# Side-chain swaps in a minibinder against a Nocardioides DUF1795 protein

The target is a DUF1795 domain-containing protein from Nocardioides.

Target sequence: MPAGWEVHDRPAEGALLVVREPAGADPPAFRANLVVTAVPVGGLSFRDWQAGSDEILARALEDYLLVDLERLSVGGRPGGRRLAHHAGPRGEALTLEQWVTLVDGVGHTLTATVATGRYDELADLLATAAASWRPDPLGGTGAR

Starting binder sequence: MSRKEAERRAARRAERRFREVLREILEESGDPDGIPDYMKVLLIGLMLTYQDYIEDIEEFIESFDE

Here is the predicted structure of the unmutated complex.
């Protein structure tokens, strides 16, 4: 995860981690953040899980515009990446980037959100965070 | 309007939108088993993305179980 960002461990059921850009003395108008979720998908295929997820995103996010959707490796496993734009609660232009993988019936998602005007500046940092992410729920490593 | 007050208004707008989406999904599904867990968690994740705007995220999350 990005160095120096504020960490919130397991803030809600299904949400394993939130990290946020530090506020500092002169905080940005929108603090970039990463949210990690893990949830059983009830036997859905990767395709059906992602189709349902995109429908919810399009309905929940104002002015949602899907920019890119691709298959790629996530945490050493088959997965996907989504890039989209939407309007935030104050009408600010936001960019969402997600990395997803389905592991033993559990859907893992890393969601990054940044102000759209800052995406080019932050894109490599986000990609580095995603490349280092190993979707494995804490305490769920239970060979024991 | 103060920054905190503007942020609170934005939070209430986001919460209302997510509740509307929840209601629409329930109506469309015919609600035999309620909303799938992955959809609830996705909405929770979006609320956490907007965390600075949400004053009582735990109360909002609990409303998904009703």

Every structure and every effect on binding reported here comes from computation, not experiment.

## Y38L and V41M

The Y38L/V41M candidate is compared with its parent, the starting design, and its predicted binding is far worse. In the parent, binder Tyr38 packs against target Val39, Leu44, Trp49 and Gly52, and binder Val41 against target Gly14, Thr37 and Val39. The candidate has no reliable pose, perhaps because a smaller leucine and a longer methionine fit this surface poorly.

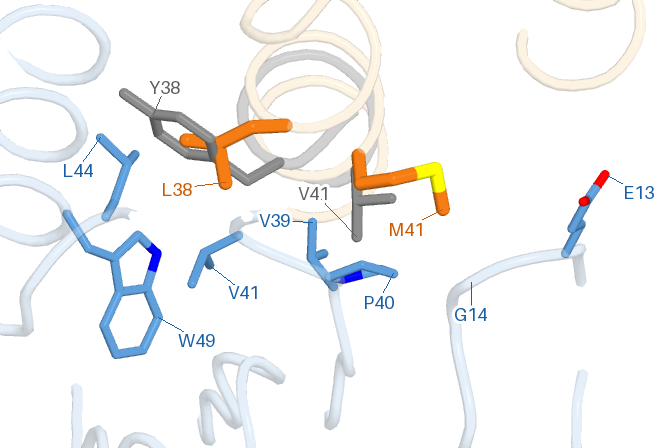
Y38L and V41M near target Val39, Leu44 and Trp49, with old side chains gray, new ones orange and target residues blue. Only one of the repeated predictions is pictured each time, with dashes for its possible hydrogen bonds; the discussion ignores those that don't recur across predictions.

## E28P, Y50R and Y53K

The predicted affinity conferred by E28P, Y50R and Y53K trails the parent's by far. The swaps remove binder Glu28's salt bridge to target Arg59, Tyr50's hydrogen bond to target His86, and Tyr53's packing on target Pro89 and Arg90. No dependable pose emerges, and proline may also disturb the first helix.

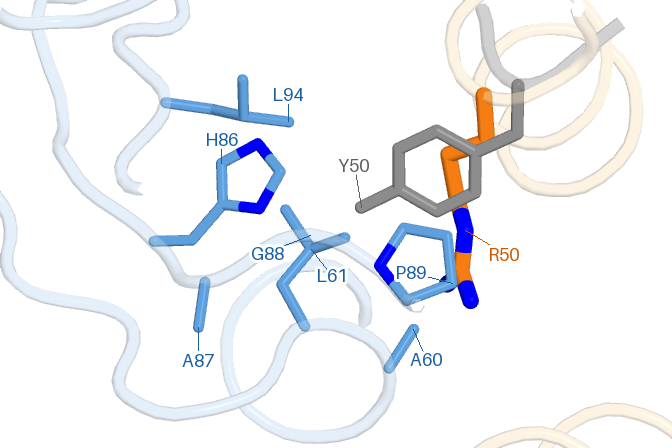
Y50R near target His86 and Pro89.

## R17Q and Y38R

Modelled binding strength for the R17Q/Y38R candidate is much lower than for the parent. Binder Arg17 originally hydrogen-bonds to the backbone of target Arg59 and Ala60, which the shorter glutamine may not reach. Arginine at 38 brings charge to a largely nonpolar patch. The candidate's placement is uncertain, so both explanations are tentative.

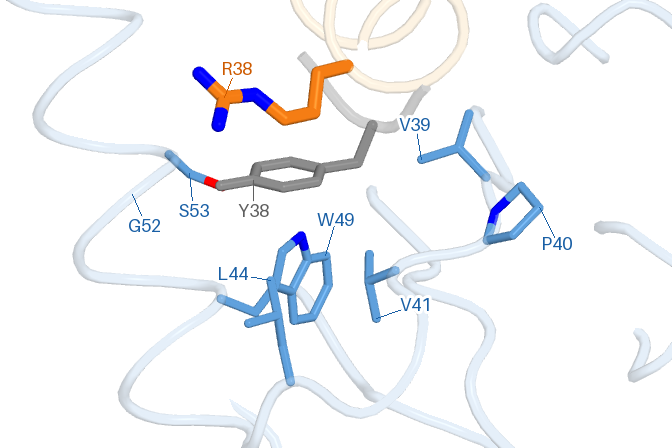
Y38R near target Val39, Leu44 and Trp49.

## D37E and L46F

D37E and L46F, placed in the parent, shift predicted binding favorably. In the binder's second helix, Phe46 keeps leucine's contacts with target Leu57 and Leu61 and also reaches Leu96 and Thr111, suggesting that the ring fills spare hydrophobic space. Binder Glu37 packs on target Val39, which aspartate only grazed, although it nears the like-charged target Glu13.

Elsewhere, binder Phe18 gains target Leu61, while binder Ile25 and Leu42 lose their packing on target Ile56. Neither swap is tested alone, and both carry forward into the new parent.

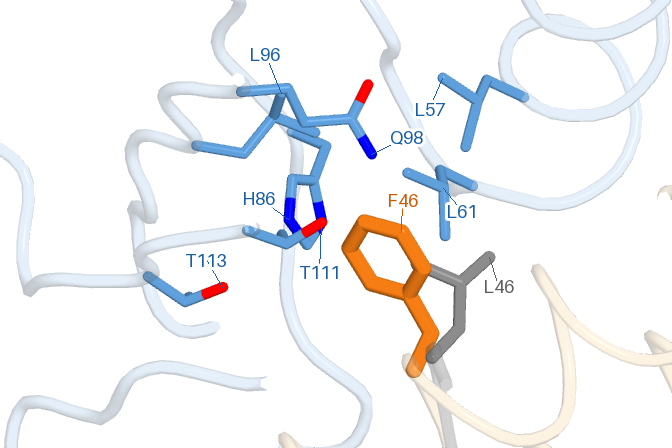
L46F among target Leu57, Leu61, Leu96 and Thr111.

## G34W and M39L

The G34W/M39L change is predicted to hurt badly. Binder Gly34 lies in a loop without steady target contact, whereas Met39 rests on target Gly52 and Ile56. The candidate finds no reliable pose. Tryptophan may restrict the loop, or branched leucine may fit less well than flexible methionine.

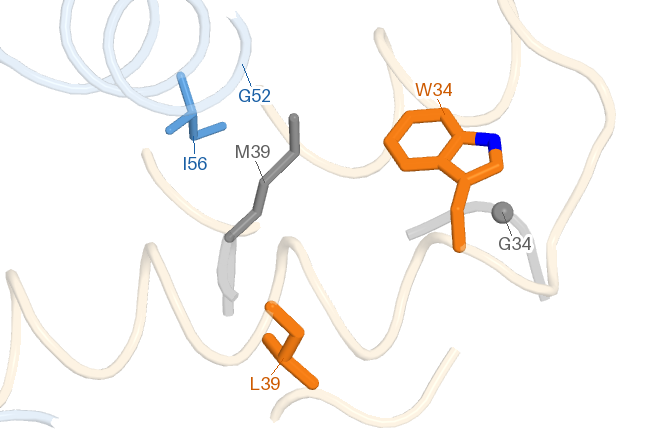
G34W and M39L, overlaid on the parent's pose, with target Gly52 and Ile56.

## V21Y and G45F

The modelled interaction between the target and the V21Y/G45F candidate suffers greatly. Binder Val21 packs on target Arg59 and Ala60, and binder Gly45 just brushes target Val35. Large rings may crowd these sites, though no trustworthy pose is available to show it.

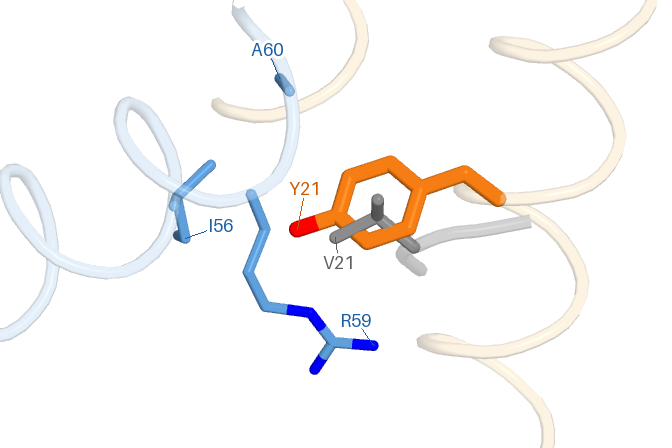
V21Y near target Ile56, Arg59 and Ala60.

## Y38L, M39L and V41M

Set against the parent, the Y38L/M39L/V41M candidate is predicted to bind far worse. All of these second-helix positions pack on the target in the parent, covering a surface from target Thr37 and Val39 across to Ile56. The candidate cannot be placed with confidence. The swaps stay hydrophobic, which suggests that shape matters here too.

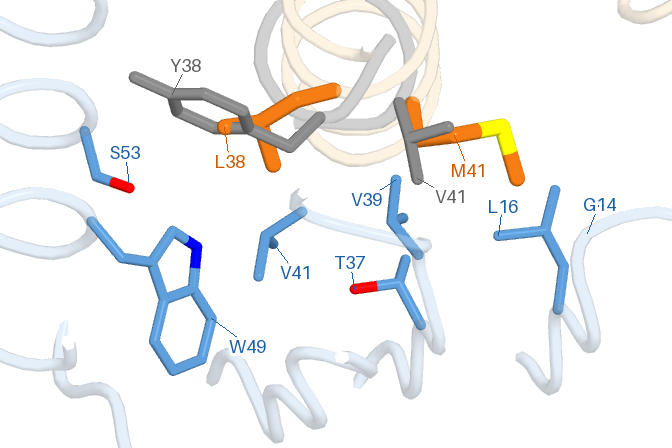
Y38L and V41M near target Thr37, Val39 and Trp49.

## L22V and Y50Q

Computed affinity with L22V and Y50Q falls well short of the parent's. Binder Leu22 has only slight contact with target Ile56, but Tyr50 hydrogen-bonds to target His86 and packs on it and Pro89. Glutamine can form hydrogen bonds yet lacks the ring, a possible reason that no firm pose results.

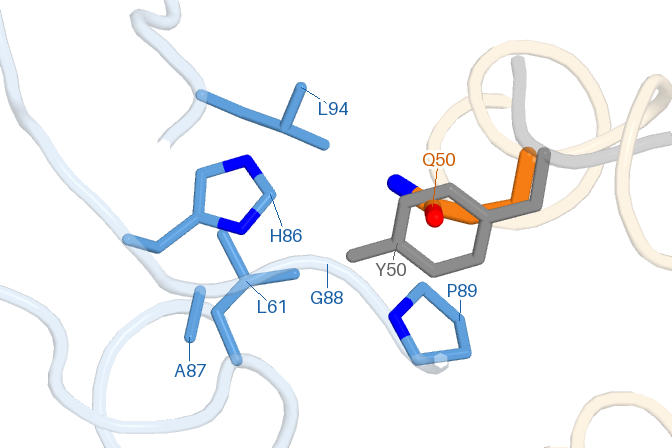
Y50Q near target His86, Gly88 and Pro89.

## R17K and Y50V

Predicted binding strength for the R17K/Y50V candidate is far below the parent's, and its pose is unresolved. Lysine keeps binder Arg17's charge but not the guanidinium group suited to bonding with the backbone of target Arg59 and Ala60. Valine at 50 cannot reproduce tyrosine's hydrogen bond to target His86.

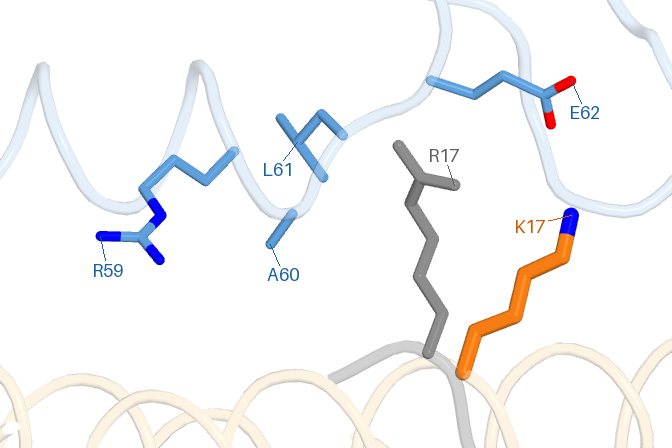
R17K, overlaid on the parent's pose, beside target Arg59, Ala60 and Glu62.

## E7R, E24M and L42R

Introducing E7R, E24M and L42R shifts modelled binding sharply for the worse. In the parent, binder Glu7 and Glu24 form salt bridges with target Arg90 and Arg59, respectively, and binder Leu42 packs on target Ser53 and Leu57. No credible pose remains, plausibly because both acids are gone and a charge replaces a packed leucine.

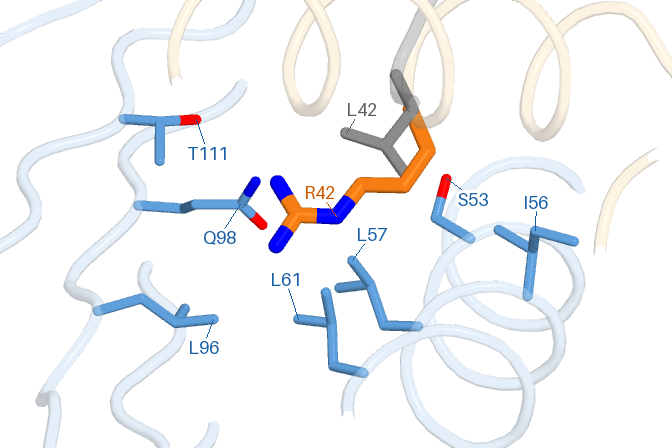
L42R, overlaid on the parent's pose, near target Ser53, Ile56 and Leu57.

## A10S, R17W and I25T

The A10S/R17W/I25T change appears in the model to do considerable harm. Binder Ala10 packs on target Pro89 and Arg90, and Ile25 lightly touches target Ile56 and Arg59; both become polar. Tryptophan is unlikely to reproduce binder Arg17's hydrogen bonds to the target backbone. With the pose uncertain, the contributions stay unclear.

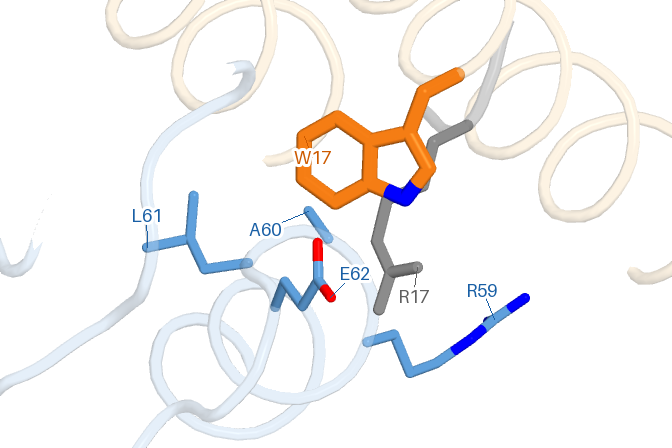
R17W near target Arg59, Ala60 and Glu62.

## E28M and Y38Q

The predicted interaction of the E28M/Y38Q candidate with the target weakens greatly, leaving no settled pose. Methionine removes binder Glu28's possible repulsion from target Glu55, but also its salt bridge to target Arg59. Glutamine at 38 offers less nonpolar surface than tyrosine to target Leu44 and Trp49.

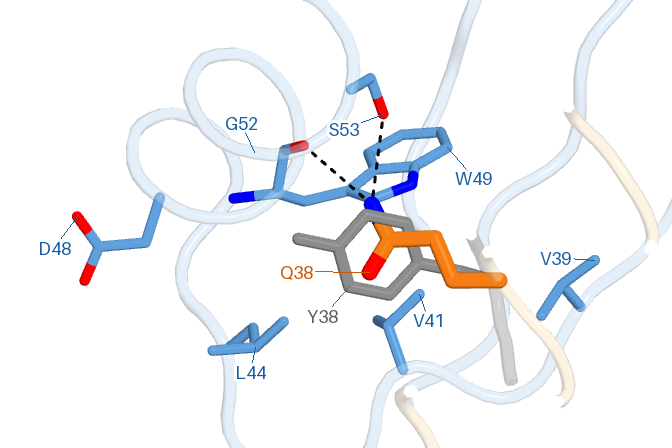
Y38Q near target Val39, Leu44 and Trp49.

## L22Q and V41I

The L22Q/V41I candidate is assessed against the parent, and its computed binding is much poorer. Binder Leu22 hardly meets the target, and isoleucine adds just one carbon to binder Val41, which packs on target Gly14, Thr37 and Val39. No reliable pose is found, and these contacts do not readily explain so large a loss.

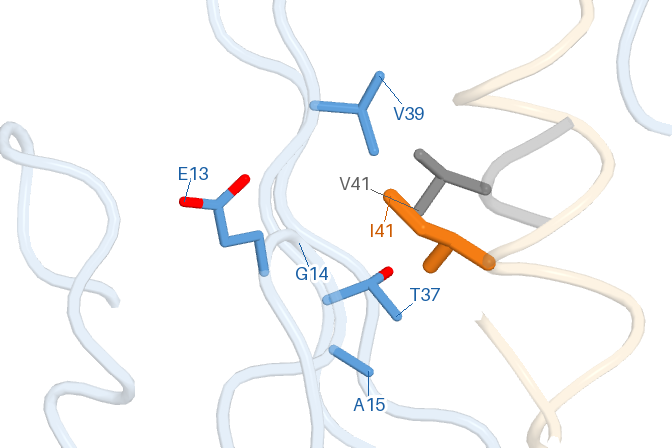
V41I near target Gly14, Thr37 and Val39.

## Y50I and Y53D

The affinity expected from Y50I and Y53D lags far behind the parent's, and the binder's position is uncertain. Binder Tyr53 has no steady target contact in this parent. That casts suspicion on losing Tyr50's ring and hydroxyl beside target His86, as with the other replacements at 50, though none is isolated.

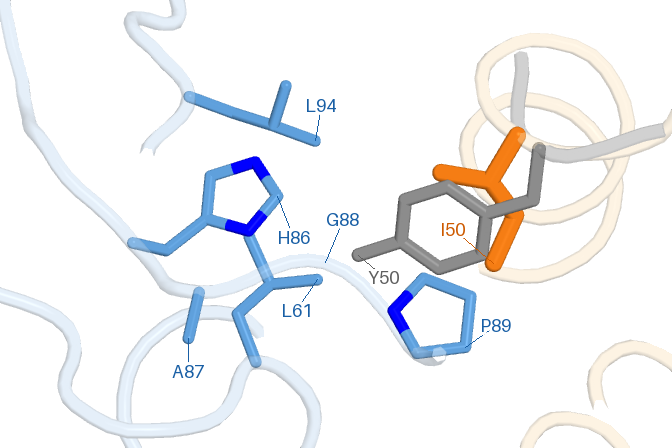
Y50I near target His86 and Pro89.

## F18G, E28H and Q51N

Binding strength for the F18G/E28H/Q51N candidate is modelled as far lower than the parent's. Glycine removes binder Phe18's packing on target Ala60 and Leu61 and may loosen the helix, while histidine gives up Glu28's salt bridge to target Arg59. Binder Gln51 bonds to target Arg20 through its backbone, which asparagine could retain, but no dependable pose shows whether it does.

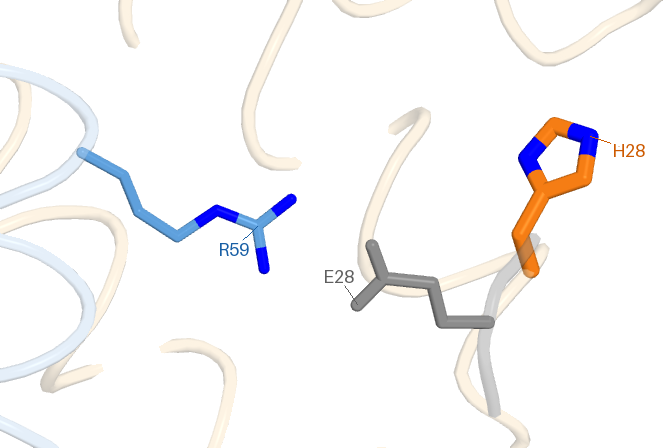
E28H, overlaid on the parent's pose, beside target Arg59.

## D33E, L48Y and Q51S

D33E, L48Y and Q51S, placed in the parent, shift predicted binding very favorably. Binder Tyr48 keeps leucine's packing on target Pro11 and Val18 and extends to Ala15 and Val35, suggesting that a broad ring covers this surface better. Binder positions 48 and 51 both keep their backbone hydrogen bonds to target Arg20. Binder Glu33, like the aspartate before it, makes no steady contact.

Elsewhere, binder Asp52 gains a salt bridge to target Arg31, Arg3 bonds to the backbone of target Pro28, and Tyr50 packs on target Gly88, while Ala14 leaves target Pro89. The gain belongs to the swaps as a group, and all carry forward into the new parent.

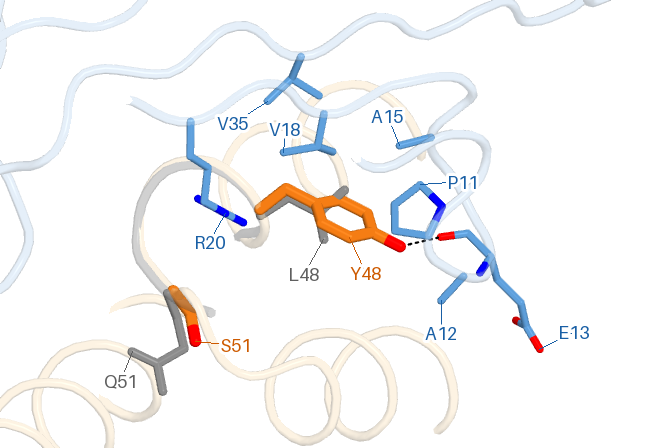
L48Y and Q51S near target Pro11, Ala15, Val18, Arg20 and Val35.

## E7R, V41Q and G45S

The E7R/V41Q/G45S change is expected to hurt substantially. Binder Gln41 keeps valine's contact with target Val39 but loses Thr37, and binder Glu37 and Tyr38 both lose target Val39. Binder Arg7 lacks glutamate's faint contact with target Arg90, while Ser45, like glycine, only skims target Val35 and Thr37. Looser packing around target Val39 may contribute to the decline.

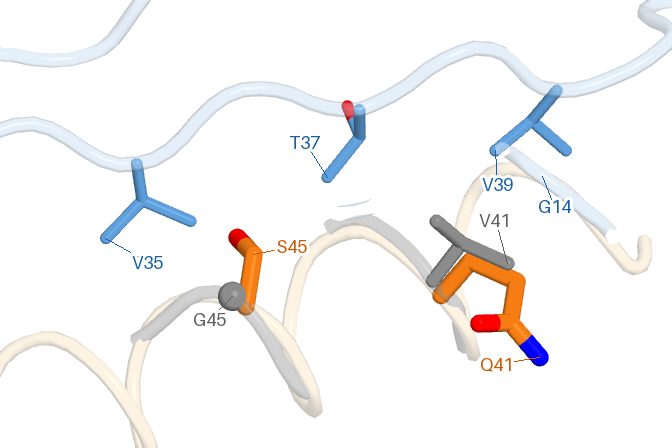
V41Q and G45S near target Val35, Thr37 and Val39.

## Y38L, V41Q and T49G

The computed interaction between the target and the Y38L/V41Q/T49G candidate suffers heavily. The binder shifts, and its Leu38 packs on target Ser53, Ile56 and Leu57, away from tyrosine's patch around Trp49. Binder Thr49's backbone hydrogen bond to target Asn33 and packing on Thr113 give way to a backbone bond between Gly49 and target Arg31. Binder Gln41 hydrogen-bonds to target Thr37 and Thr111, but the new contacts apparently do not compensate.

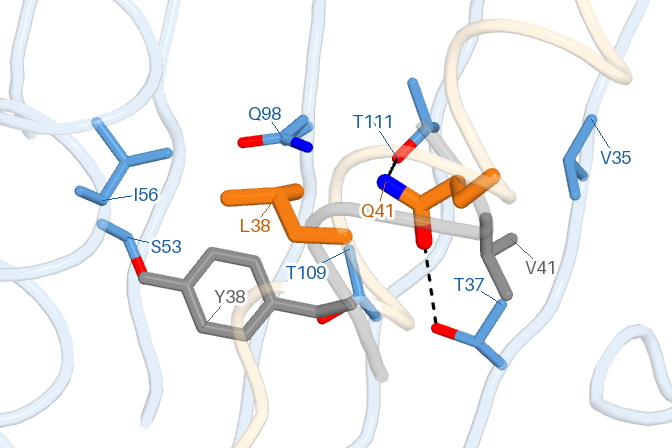
Y38L and V41Q near target Thr37, Ile56 and Thr111, with the parent overlaid on the new pose.

## Y38L, T49G and D65N

Compared with the parent, the Y38L/T49G/D65N candidate is predicted to bind far worse. The pose again moves, with binder Leu38 on target Ser53, Ile56 and Leu57 and binder Gly49 bonded to the backbone of target Arg31. Binder Asn65 only grazes target Glu13, where aspartate had no steady contact. The shift recurs without V41Q, suggesting that binder Tyr38, Thr49 or both hold the original arrangement.

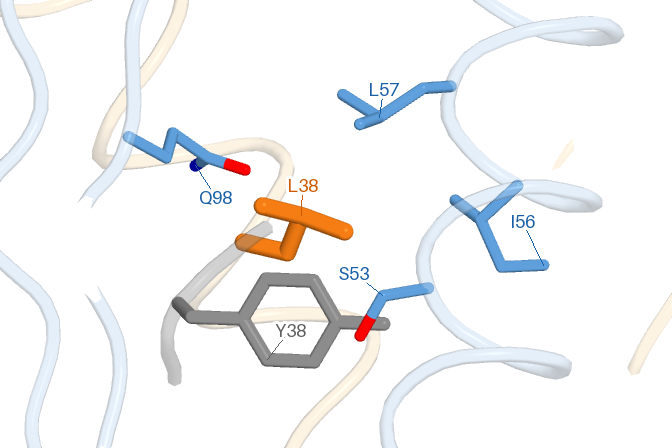
Y38L near target Ser53, Ile56 and Leu57, with the parent overlaid on the new pose.

## The final design and what the target favors

The best design carries D33E, D37E, L46F, L48Y and Q51S. It is predicted to bind far better than the starting design, with a confidently modelled interface.

Final binder sequence: MSRKEAERRAARRAERRFREVLREILEESGDPEGIPEYMKVLLIGFMYTYSDYIEDIEEFIESFDE

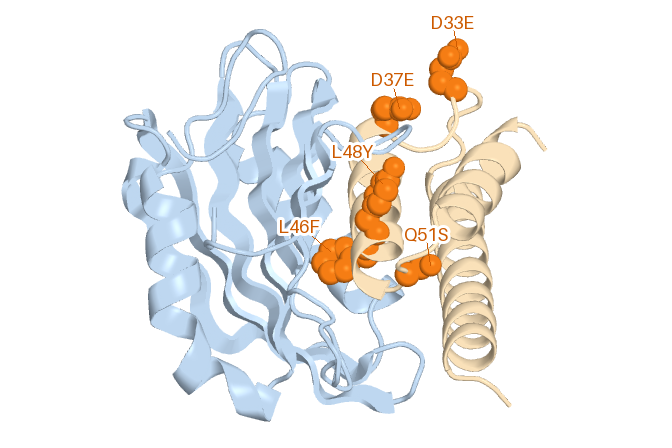
The final complex, with the target pale blue, the binder pale orange and side chains that differ from the start as orange spheres.

The predictions favor aromatic side chains along the binder's second helix: Tyr38 against target Leu44 and Trp49, Phe46 among target Leu57, Leu61 and Leu96, Tyr48 across target Pro11, Val18 and Val35, and Tyr50 hydrogen-bonded to target His86. Among them, the favored design keeps nonpolar Met39, Val41 and Leu42, a small residue at 45, and Thr49 against target Thr113.

Polar contacts complete the interface. The predictions favor binder Arg17 against the backbone of target Arg59 and Ala60, next to the packing of binder Phe18 and Val21. They also favor acids facing the target's arginines: binder Glu24 and Glu28 at Arg59, and Asp52 at Arg20 and Arg31.

The models disfavor candidates that replace binder Tyr38, Tyr50, Arg17 or Val41, remove the acids facing target Arg59, put charge at binder position 42, or add rings at 21 and 45. Because every candidate combines swaps, these preferences are inferences about individual positions.